# Walking through a nanobody interface with a STAS domain protein

The target is a STAS domain-containing protein from Planctomycetota, possibly a single domain of it, with this sequence: MTDSGPILQIYSTGPMTVLGFGGREILDQLDIGACRSEIIALVKEHSTEKLAFDLTGVKLVPSGMLGLLASLRQLNVEVHVCNPSDDVREVLEVTKLDQILQVYDVEIEKGEQ

The binder is a 123-residue nanobody (VHH) that starts from this sequence: DVQLVESGGGLVQPGGSLRLSCAASGRILSDALLGWFRQAPGKEREFIGAIGWGSGTKYYALSEKGRFTISRDNSKNTLYLQMNSLRPEDTAVYYCAADERGGVTLPDDYQYWGQGTLVTVSS

Modelled complex:
């Protein structure tokens, strides 16, 4: 089966840029380097100050992706992790990433205008 | 600067519905967030929901379980909160707030605040 969707789903851009993972449950097949490059470009293009990732439906986040999220703080942005599953939240706690990432639950509905 | 004025609060019976309005004046940037918070006596301000002014993207606190709906009318510069199935625990002062810097759920990220409108849910 062909995966024709983009790696990152853009919900909004600007001082607050909100990204999702296109409904994927397991993020182990994503190209970390390509994700990093796309995220950096978005942050610089839109002068982003806060970068949020919607993990709704995501069940597994590999350590490489967690490392990516933590590394984005080098761009002088706040990094938010929204709606992690219980399993993902436990991993963030054990790794202490919840101390440097802002983790919270929020239902997000994309606009249709 | 942005000025926000809430209205529509009052006394309502448990199980009832109420719609709050927030009239905004001044320049609202298209990438701003406008949102609703509430504060019950002795508690911190609690995020209810927000909407991206230009994008229309809606954000809701999960604790509301679909009872509350946020909307906007850009032609009237007005933000709305529709509250259904109200409970005594919903009694609080409800605040409209605006954030031009991209914050979502934290009160400290919002720069502009209305004066609040009191909602009392009681028989």

The site is built largely from the target's β-strands. They carry the nonpolar Met16, Val18, Cys82, Val106 and Ile108, the rings of His80 and Tyr104, and polar or charged residues such as Ser12, Lys50, Glu107 and Glu109. Adjoining target loops contribute Thr13, Pro15, Glu49 and Asp105.

Every structure here is predicted and every binding verdict is computed from those structures, so nothing has been measured. Each variant is compared with the parent sequence, meaning the best design up to that point. Mutations are always in the binder, and residues are numbered sequentially along each chain, without an antibody numbering scheme.

## The CDR3 and CDR2 loops

As a result of p.Arg101Lys and p.Val104Lys, made together in CDR3, predicted affinity toward the target falls. The first mutation keeps a positive charge, while the second replaces a small hydrophobic side chain with a long, charged one. Neither the starting design nor this variant can be placed reliably on the target, so contacts offer no explanation, and neither mutation can be singled out. Both are dropped.

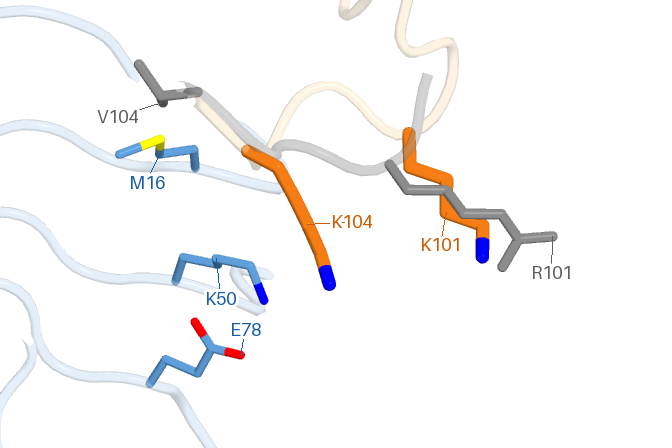
The p.Arg101Lys and p.Val104Lys sites near target Met16, Lys50 and Glu78, with the old binder overlaid on the new pose, old side chains in gray, new ones in orange and target residues in blue. The close-ups each come from a single predicted structure, whose polar contacts are dashed; the description keeps to bonds found in a majority of the models.

Predicted engagement of the target by the variant carrying p.Gly56Tyr and p.Lys58Asn wanes. In CDR2, a flexible glycine gives way to a bulky ring, and a positive lysine to a shorter, neutral amide. The binder's placement remains uncertain, so the loss cannot be traced to an interaction. The parent sequence stays as it is.

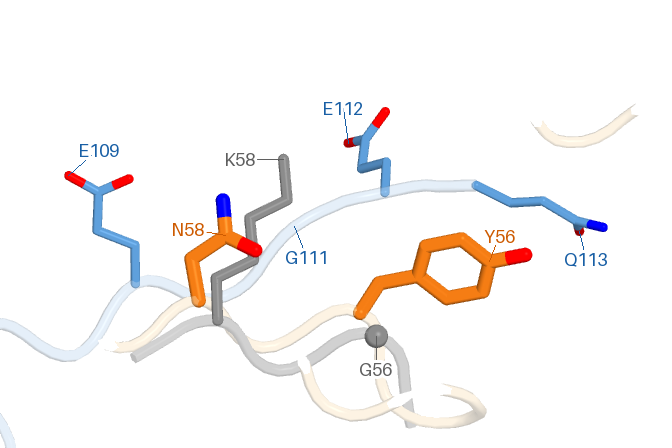
The p.Gly56Tyr and p.Lys58Asn mutations with target Glu109, Gly111, Glu112 and Gln113.

For p.Lys58Asn on its own, the predicted verdict is an impaired binder. Asparagine is therefore enough to cause a loss in this background, although that does not tell us whether tyrosine at binder position 56 is harmless. There is still no dependable model of the contacts, and Lys58 is retained.

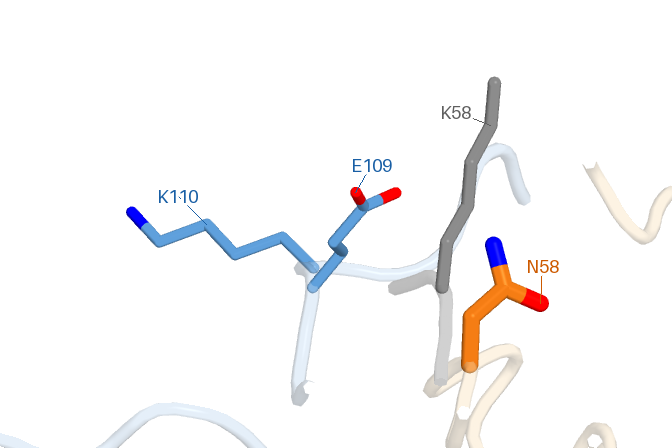
The p.Lys58Asn mutation with target Glu109 and Lys110.

As a result of p.Glu100Asp, computed affinity is neither gained nor lost to any clear degree. This CDR3 mutation preserves the negative charge and shortens the side chain by one methylene group. The binding geometry is unresolved with either residue, and the starting design remains the parent sequence.

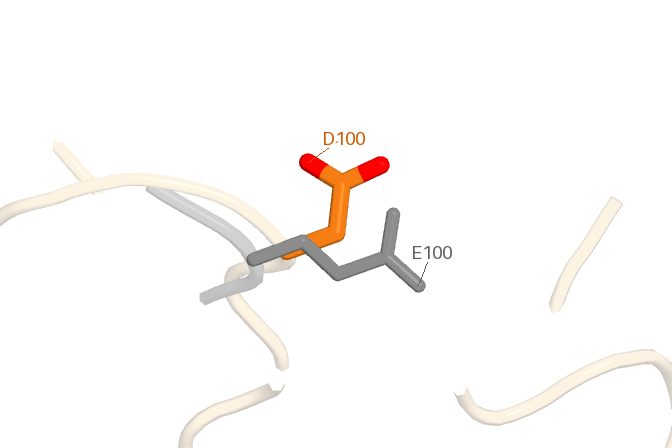
The p.Glu100Asp mutation, with no target residue near enough to be drawn.

## CDR2 and the target's strands

Modelled engagement of the target by the variant carrying p.Ser55Gln and p.Tyr59Phe intensifies. The binder now has a credible pose, in which its Phe59 rests against target Met16, Val106 and Ile108, while its Gln55 only grazes target Thr13, Met16 and Gly111. Beside Phe59, binder Lys58 and Tyr60 form main-chain hydrogen bonds with target Glu109 and Glu107, respectively, much as neighboring strands do in a β-sheet.

A phenyl ring suits such a nonpolar patch, which makes Phe59 a plausible contributor, though this variant alone cannot separate the two mutations. Both enter the parent sequence.

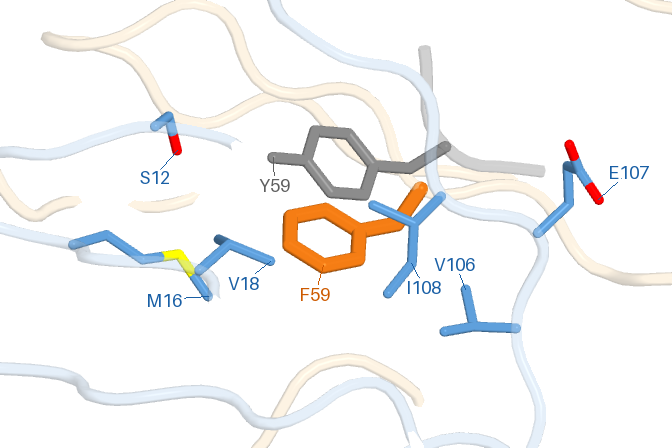
The p.Tyr59Phe mutation among target Ser12, Met16, Val18, Val106, Glu107 and Ile108.

The computed verdict on p.Phe59Ile is an impaired binder. Isoleucine still meets target Met16 and Val106 but no longer reaches Ile108, and new packing between binder Lys58 and target Glu109 does not make up the difference. Hydrophobic character alone seems insufficient here: the smaller, branched side chain probably covers the patch less well than a flat ring. Phe59 stays.

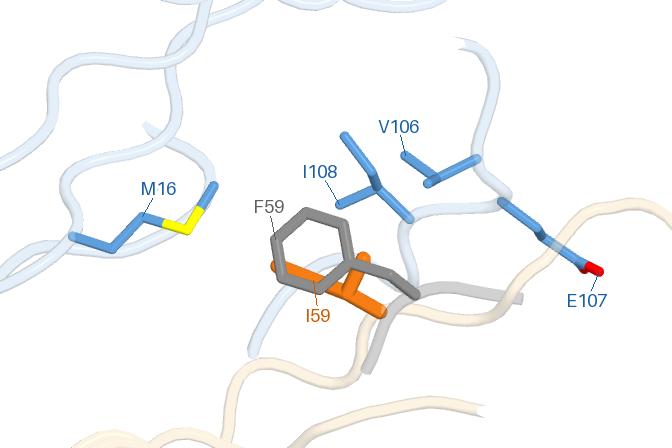
The p.Phe59Ile mutation with target Met16, Val106, Glu107 and Ile108.

With p.Phe59Lys, some predicted affinity toward the target is lost. The lysine lies against target Tyr104, away from the patch that phenylalanine occupies, and the binder shifts. Binder Lys58 now pairs its backbone with target Glu107 in place of Glu109, and binder Tyr60 with target Asp105 in place of Glu107. Binder Leu62 moves from target Val106 to Pro84.

The strand pairing has thus slipped by two residues. A reasonable inference is that the nonpolar patch accommodates a charge poorly, and that the ring helps set the alignment of the strands. The mutation is discarded.

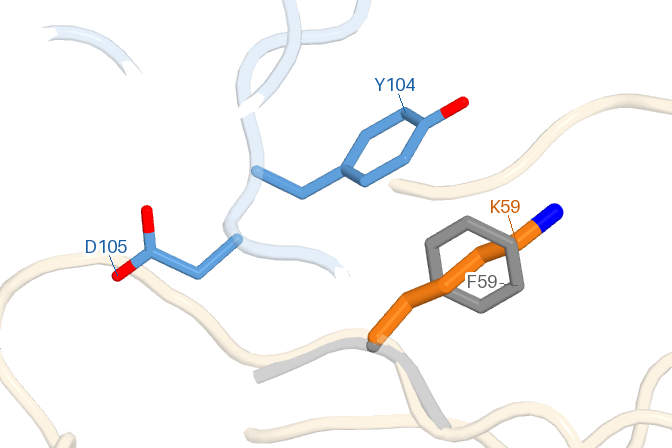
The p.Phe59Lys mutation near target Tyr104 and Asp105, with the old binder overlaid on the new pose.

Engagement by the p.Phe59Tyr variant is predicted to wane. Tyrosine keeps contact with target Val106 and Ile108 but loses Met16, while binder Thr105 gains contact with target Val106. Because this reversion leaves Gln55 in place, it isolates the benefit of phenylalanine over tyrosine, whose hydroxyl may sit awkwardly in nonpolar surroundings. Of the residues tried at this position, only phenylalanine spans target Met16, Val106 and Ile108 together, and the parent sequence keeps it.

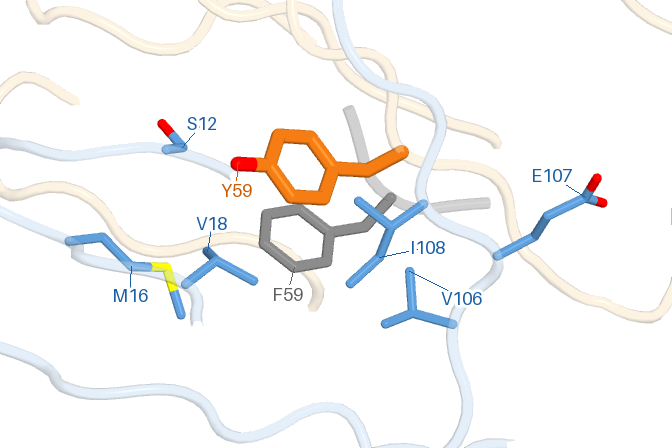
The p.Phe59Tyr mutation among target Ser12, Met16, Val18, Val106, Glu107 and Ile108.

## Charged and polar positions in CDR3 and CDR2

For p.Asp109Glu, the predicted verdict is a roughly equivalent binder. This CDR3 residue only brushes target Gln102, whether it is aspartate or the longer glutamate. Keeping the same charge at so marginal a contact would be expected to matter little, and the mutation is not carried forward.

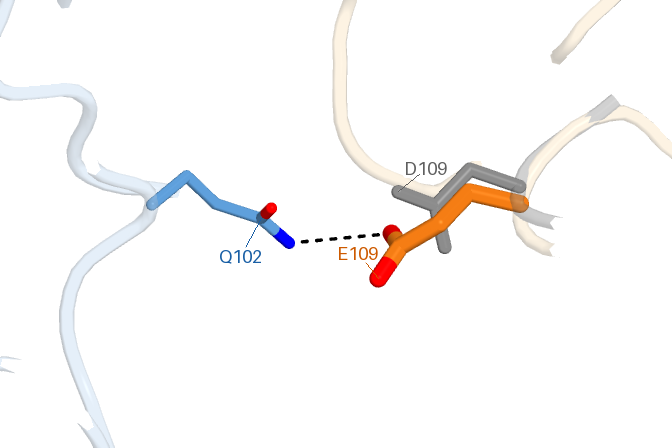
The p.Asp109Glu mutation beside target Gln102.

As a result of p.Lys58Thr, modelled affinity stays about where it is. Threonine preserves the hydrogen bond between the binder's backbone and that of target Glu109. Since this bond uses no side-chain atoms, it can survive a change in both size and charge, which probably explains the tolerance. The parent sequence retains lysine.

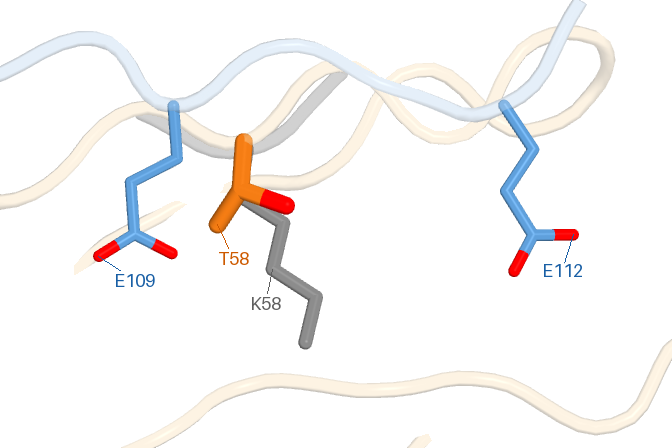
The p.Lys58Thr mutation with target Glu109 and Glu112.

Predicted engagement by the p.Arg101Gln variant persists essentially unchanged. Binder Arg101 makes only glancing contact with target Lys50 and Glu78, and glutamine keeps just the light touch on Glu78. The positive charge appears to contribute little in this parent sequence, and the mutation is not adopted.

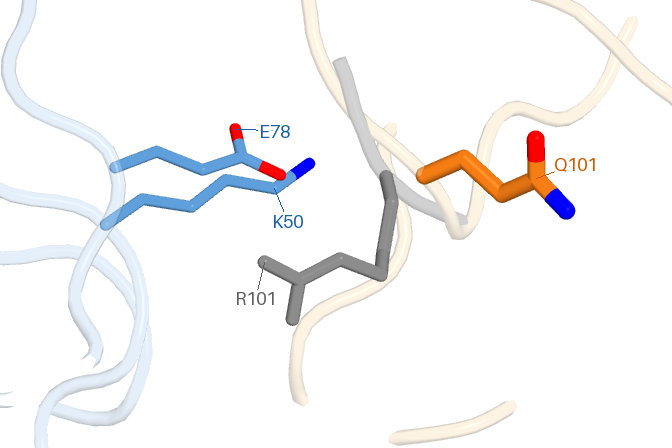
The p.Arg101Gln mutation with target Lys50 and Glu78.

The modelled verdict on p.Lys58His is a binder about equal to its parent. The main-chain bond to target Glu109 again survives. Elsewhere, binder Leu33 comes against target Met16, and binder Thr105 trades target Tyr104 for Val106. These rearrangements bring no clear net benefit, so Lys58 remains.

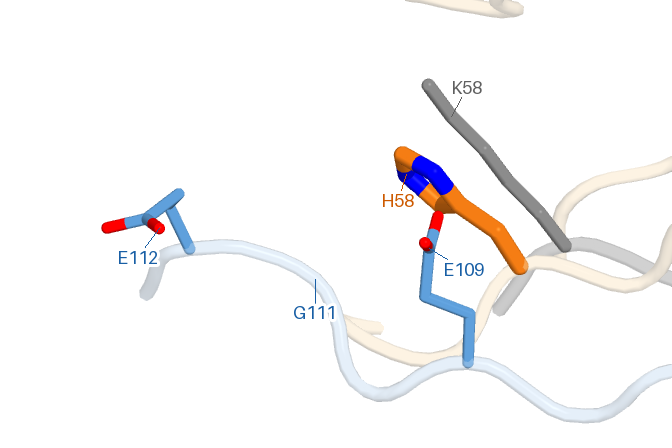
The p.Lys58His mutation with target Glu109, Gly111 and Glu112.

As a result of p.Thr57Arg, predicted affinity drops sharply. Binder Thr57 forms a hydrogen bond with target Ser12, whereas with arginine the binder can no longer be positioned with confidence. The long, charged side chain probably forfeits that bond and may also be too large for the space, but the uncertain structure cannot confirm either idea. Threonine is kept.

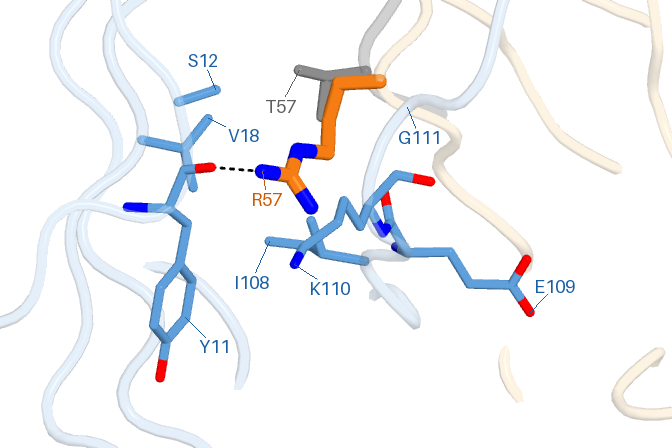
The p.Thr57Arg mutation with target Tyr11, Ser12, Val18 and the stretch from Ile108 to Gly111.

## Around the site, from CDR1 to CDR3

Computed engagement of the target by the p.Asp31Asn variant intensifies. In CDR1, Asp31 lies against target Pro15 and makes a backbone hydrogen bond to target Lys50, but it also holds a negative charge close to target Glu49. Asparagine, similar in size but neutral, keeps the Pro15 contact while both the hydrogen bond and the pairing of like charges disappear. Relief of that repulsion plausibly outweighs the lost bond. Asn31 joins the parent sequence.

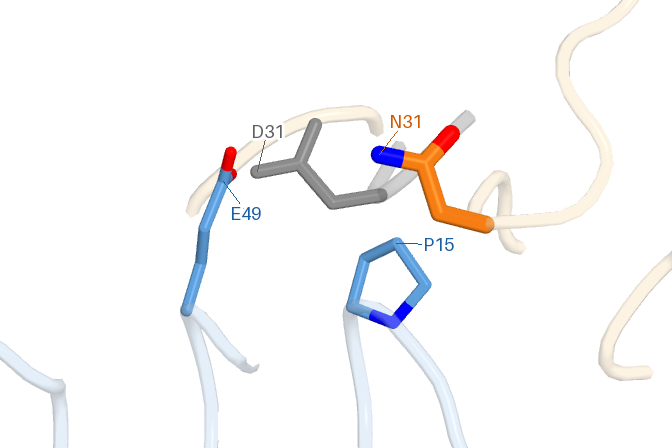
The p.Asp31Asn mutation with target Pro15 and Glu49.

For p.Lys58Thr, now made alongside Asn31, the predicted verdict is an impaired binder. In this parent sequence, Lys58 lies against target Glu109 as well as bonding to its backbone, and threonine preserves only the bond. The earlier parent lacks that packing, which may be why the same mutation is neutral there. Tolerance seen in one background need not transfer to another, and lysine stays.

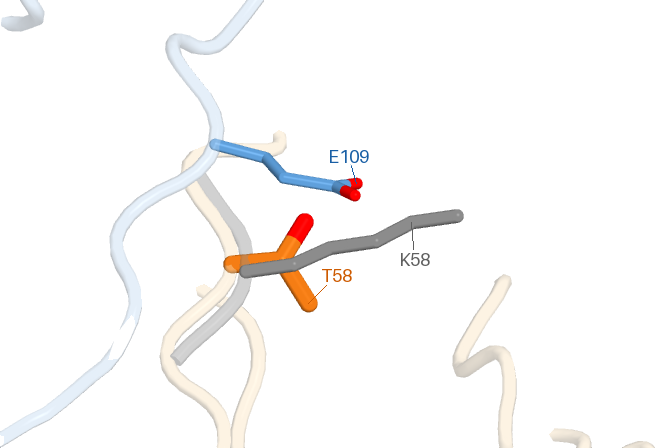
The p.Lys58Thr mutation beside target Glu109.

As a result of p.Val104Phe, predicted affinity toward the target is gained. In CDR3, valine contacts only the target's Tyr104, whereas phenylalanine also reaches target Met16, His80 and Cys82. The larger ring probably fills a surface of aromatic and sulfur-containing side chains that valine leaves partly uncovered.

The surrounding interface adjusts too. Binder Gln55 gains a hydrogen bond to the backbone of target Thr13, binder Phe59 reaches target Val18, and binder Leu62 meets target Asn83. Meanwhile, binder Asp99 loses its salt bridge with target Lys50, and binder Gly102 loses its backbone hydrogen bond to target Glu78. The added contacts appear to outweigh these losses, and Phe104 is carried forward.

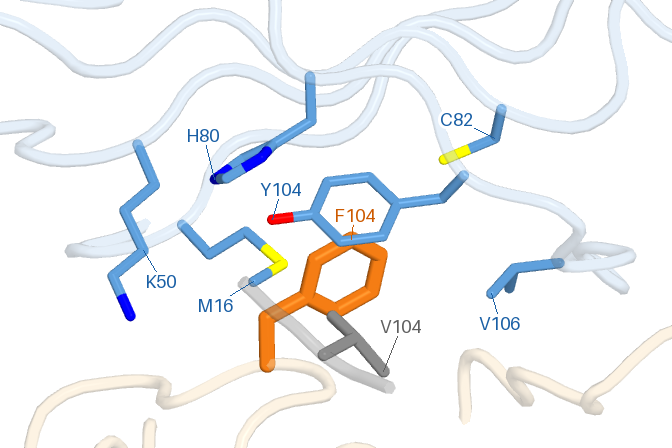
The p.Val104Phe mutation among target Met16, Lys50, His80, Cys82, Tyr104 and Val106.

## The whole interface

The best design overall combines p.Asp31Asn, p.Ser55Gln, p.Tyr59Phe and p.Val104Phe. It is predicted to bind far better than the starting design, and its interface is modelled with confidence.

Its sequence is: DVQLVESGGGLVQPGGSLRLSCAASGRILSNALLGWFRQAPGKEREFIGAIGWGQGTKFYALSEKGRFTISRDNSKNTLYLQMNSLRPEDTAVYYCAADERGGFTLPDDYQYWGQGTLVTVSS

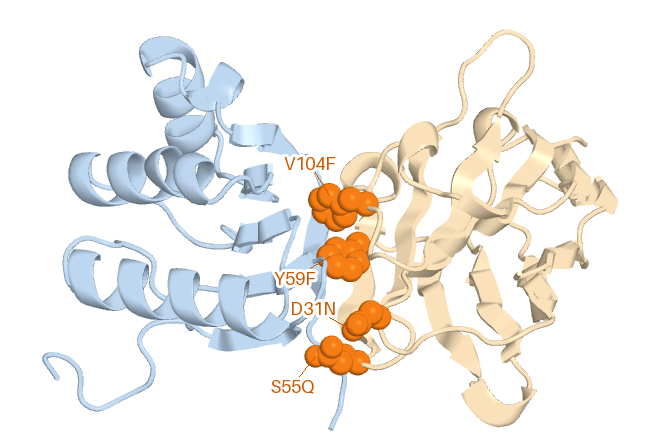
The whole final complex, with the target in pale blue, the binder in pale orange and side chains that differ from the start as orange spheres.

The predictions favor a binder that covers the target's nonpolar strand surface with phenylalanines at positions 59 and 104. Binder Phe59 lies over target Met16, Val18, Val106 and Ile108, while binder Phe104 shares Met16 and extends the coverage to target His80, Cys82 and Tyr104. Alongside them, the backbones of binder Lys58 and the framework residues Tyr60 and Leu62 pair with target Glu109, Glu107 and Asp105, respectively.

Around this core, the models favor a small hydrogen-bonding threonine at binder position 57 facing target Ser12, a neutral amide at 31 near target Glu49, and lysine at 58, which no tested replacement surpasses. Binder Gln55 bonds to target Thr13, though its own contribution is never isolated. The final model also has salt bridges from binder Arg101 to target Glu49 and from binder Asp109 to target Lys50. Their value is untested, because the neutral results at those positions come from a parent sequence without these bridges.

The predictions argue against isoleucine, lysine or tyrosine at binder position 59, against a negative charge at 31, against assuming that position 58 can change freely, and especially against arginine at 57. They favor broad aromatic packing beside an intact strand pairing, bordered by polar residues that fit the available space and avoid like charges on the target.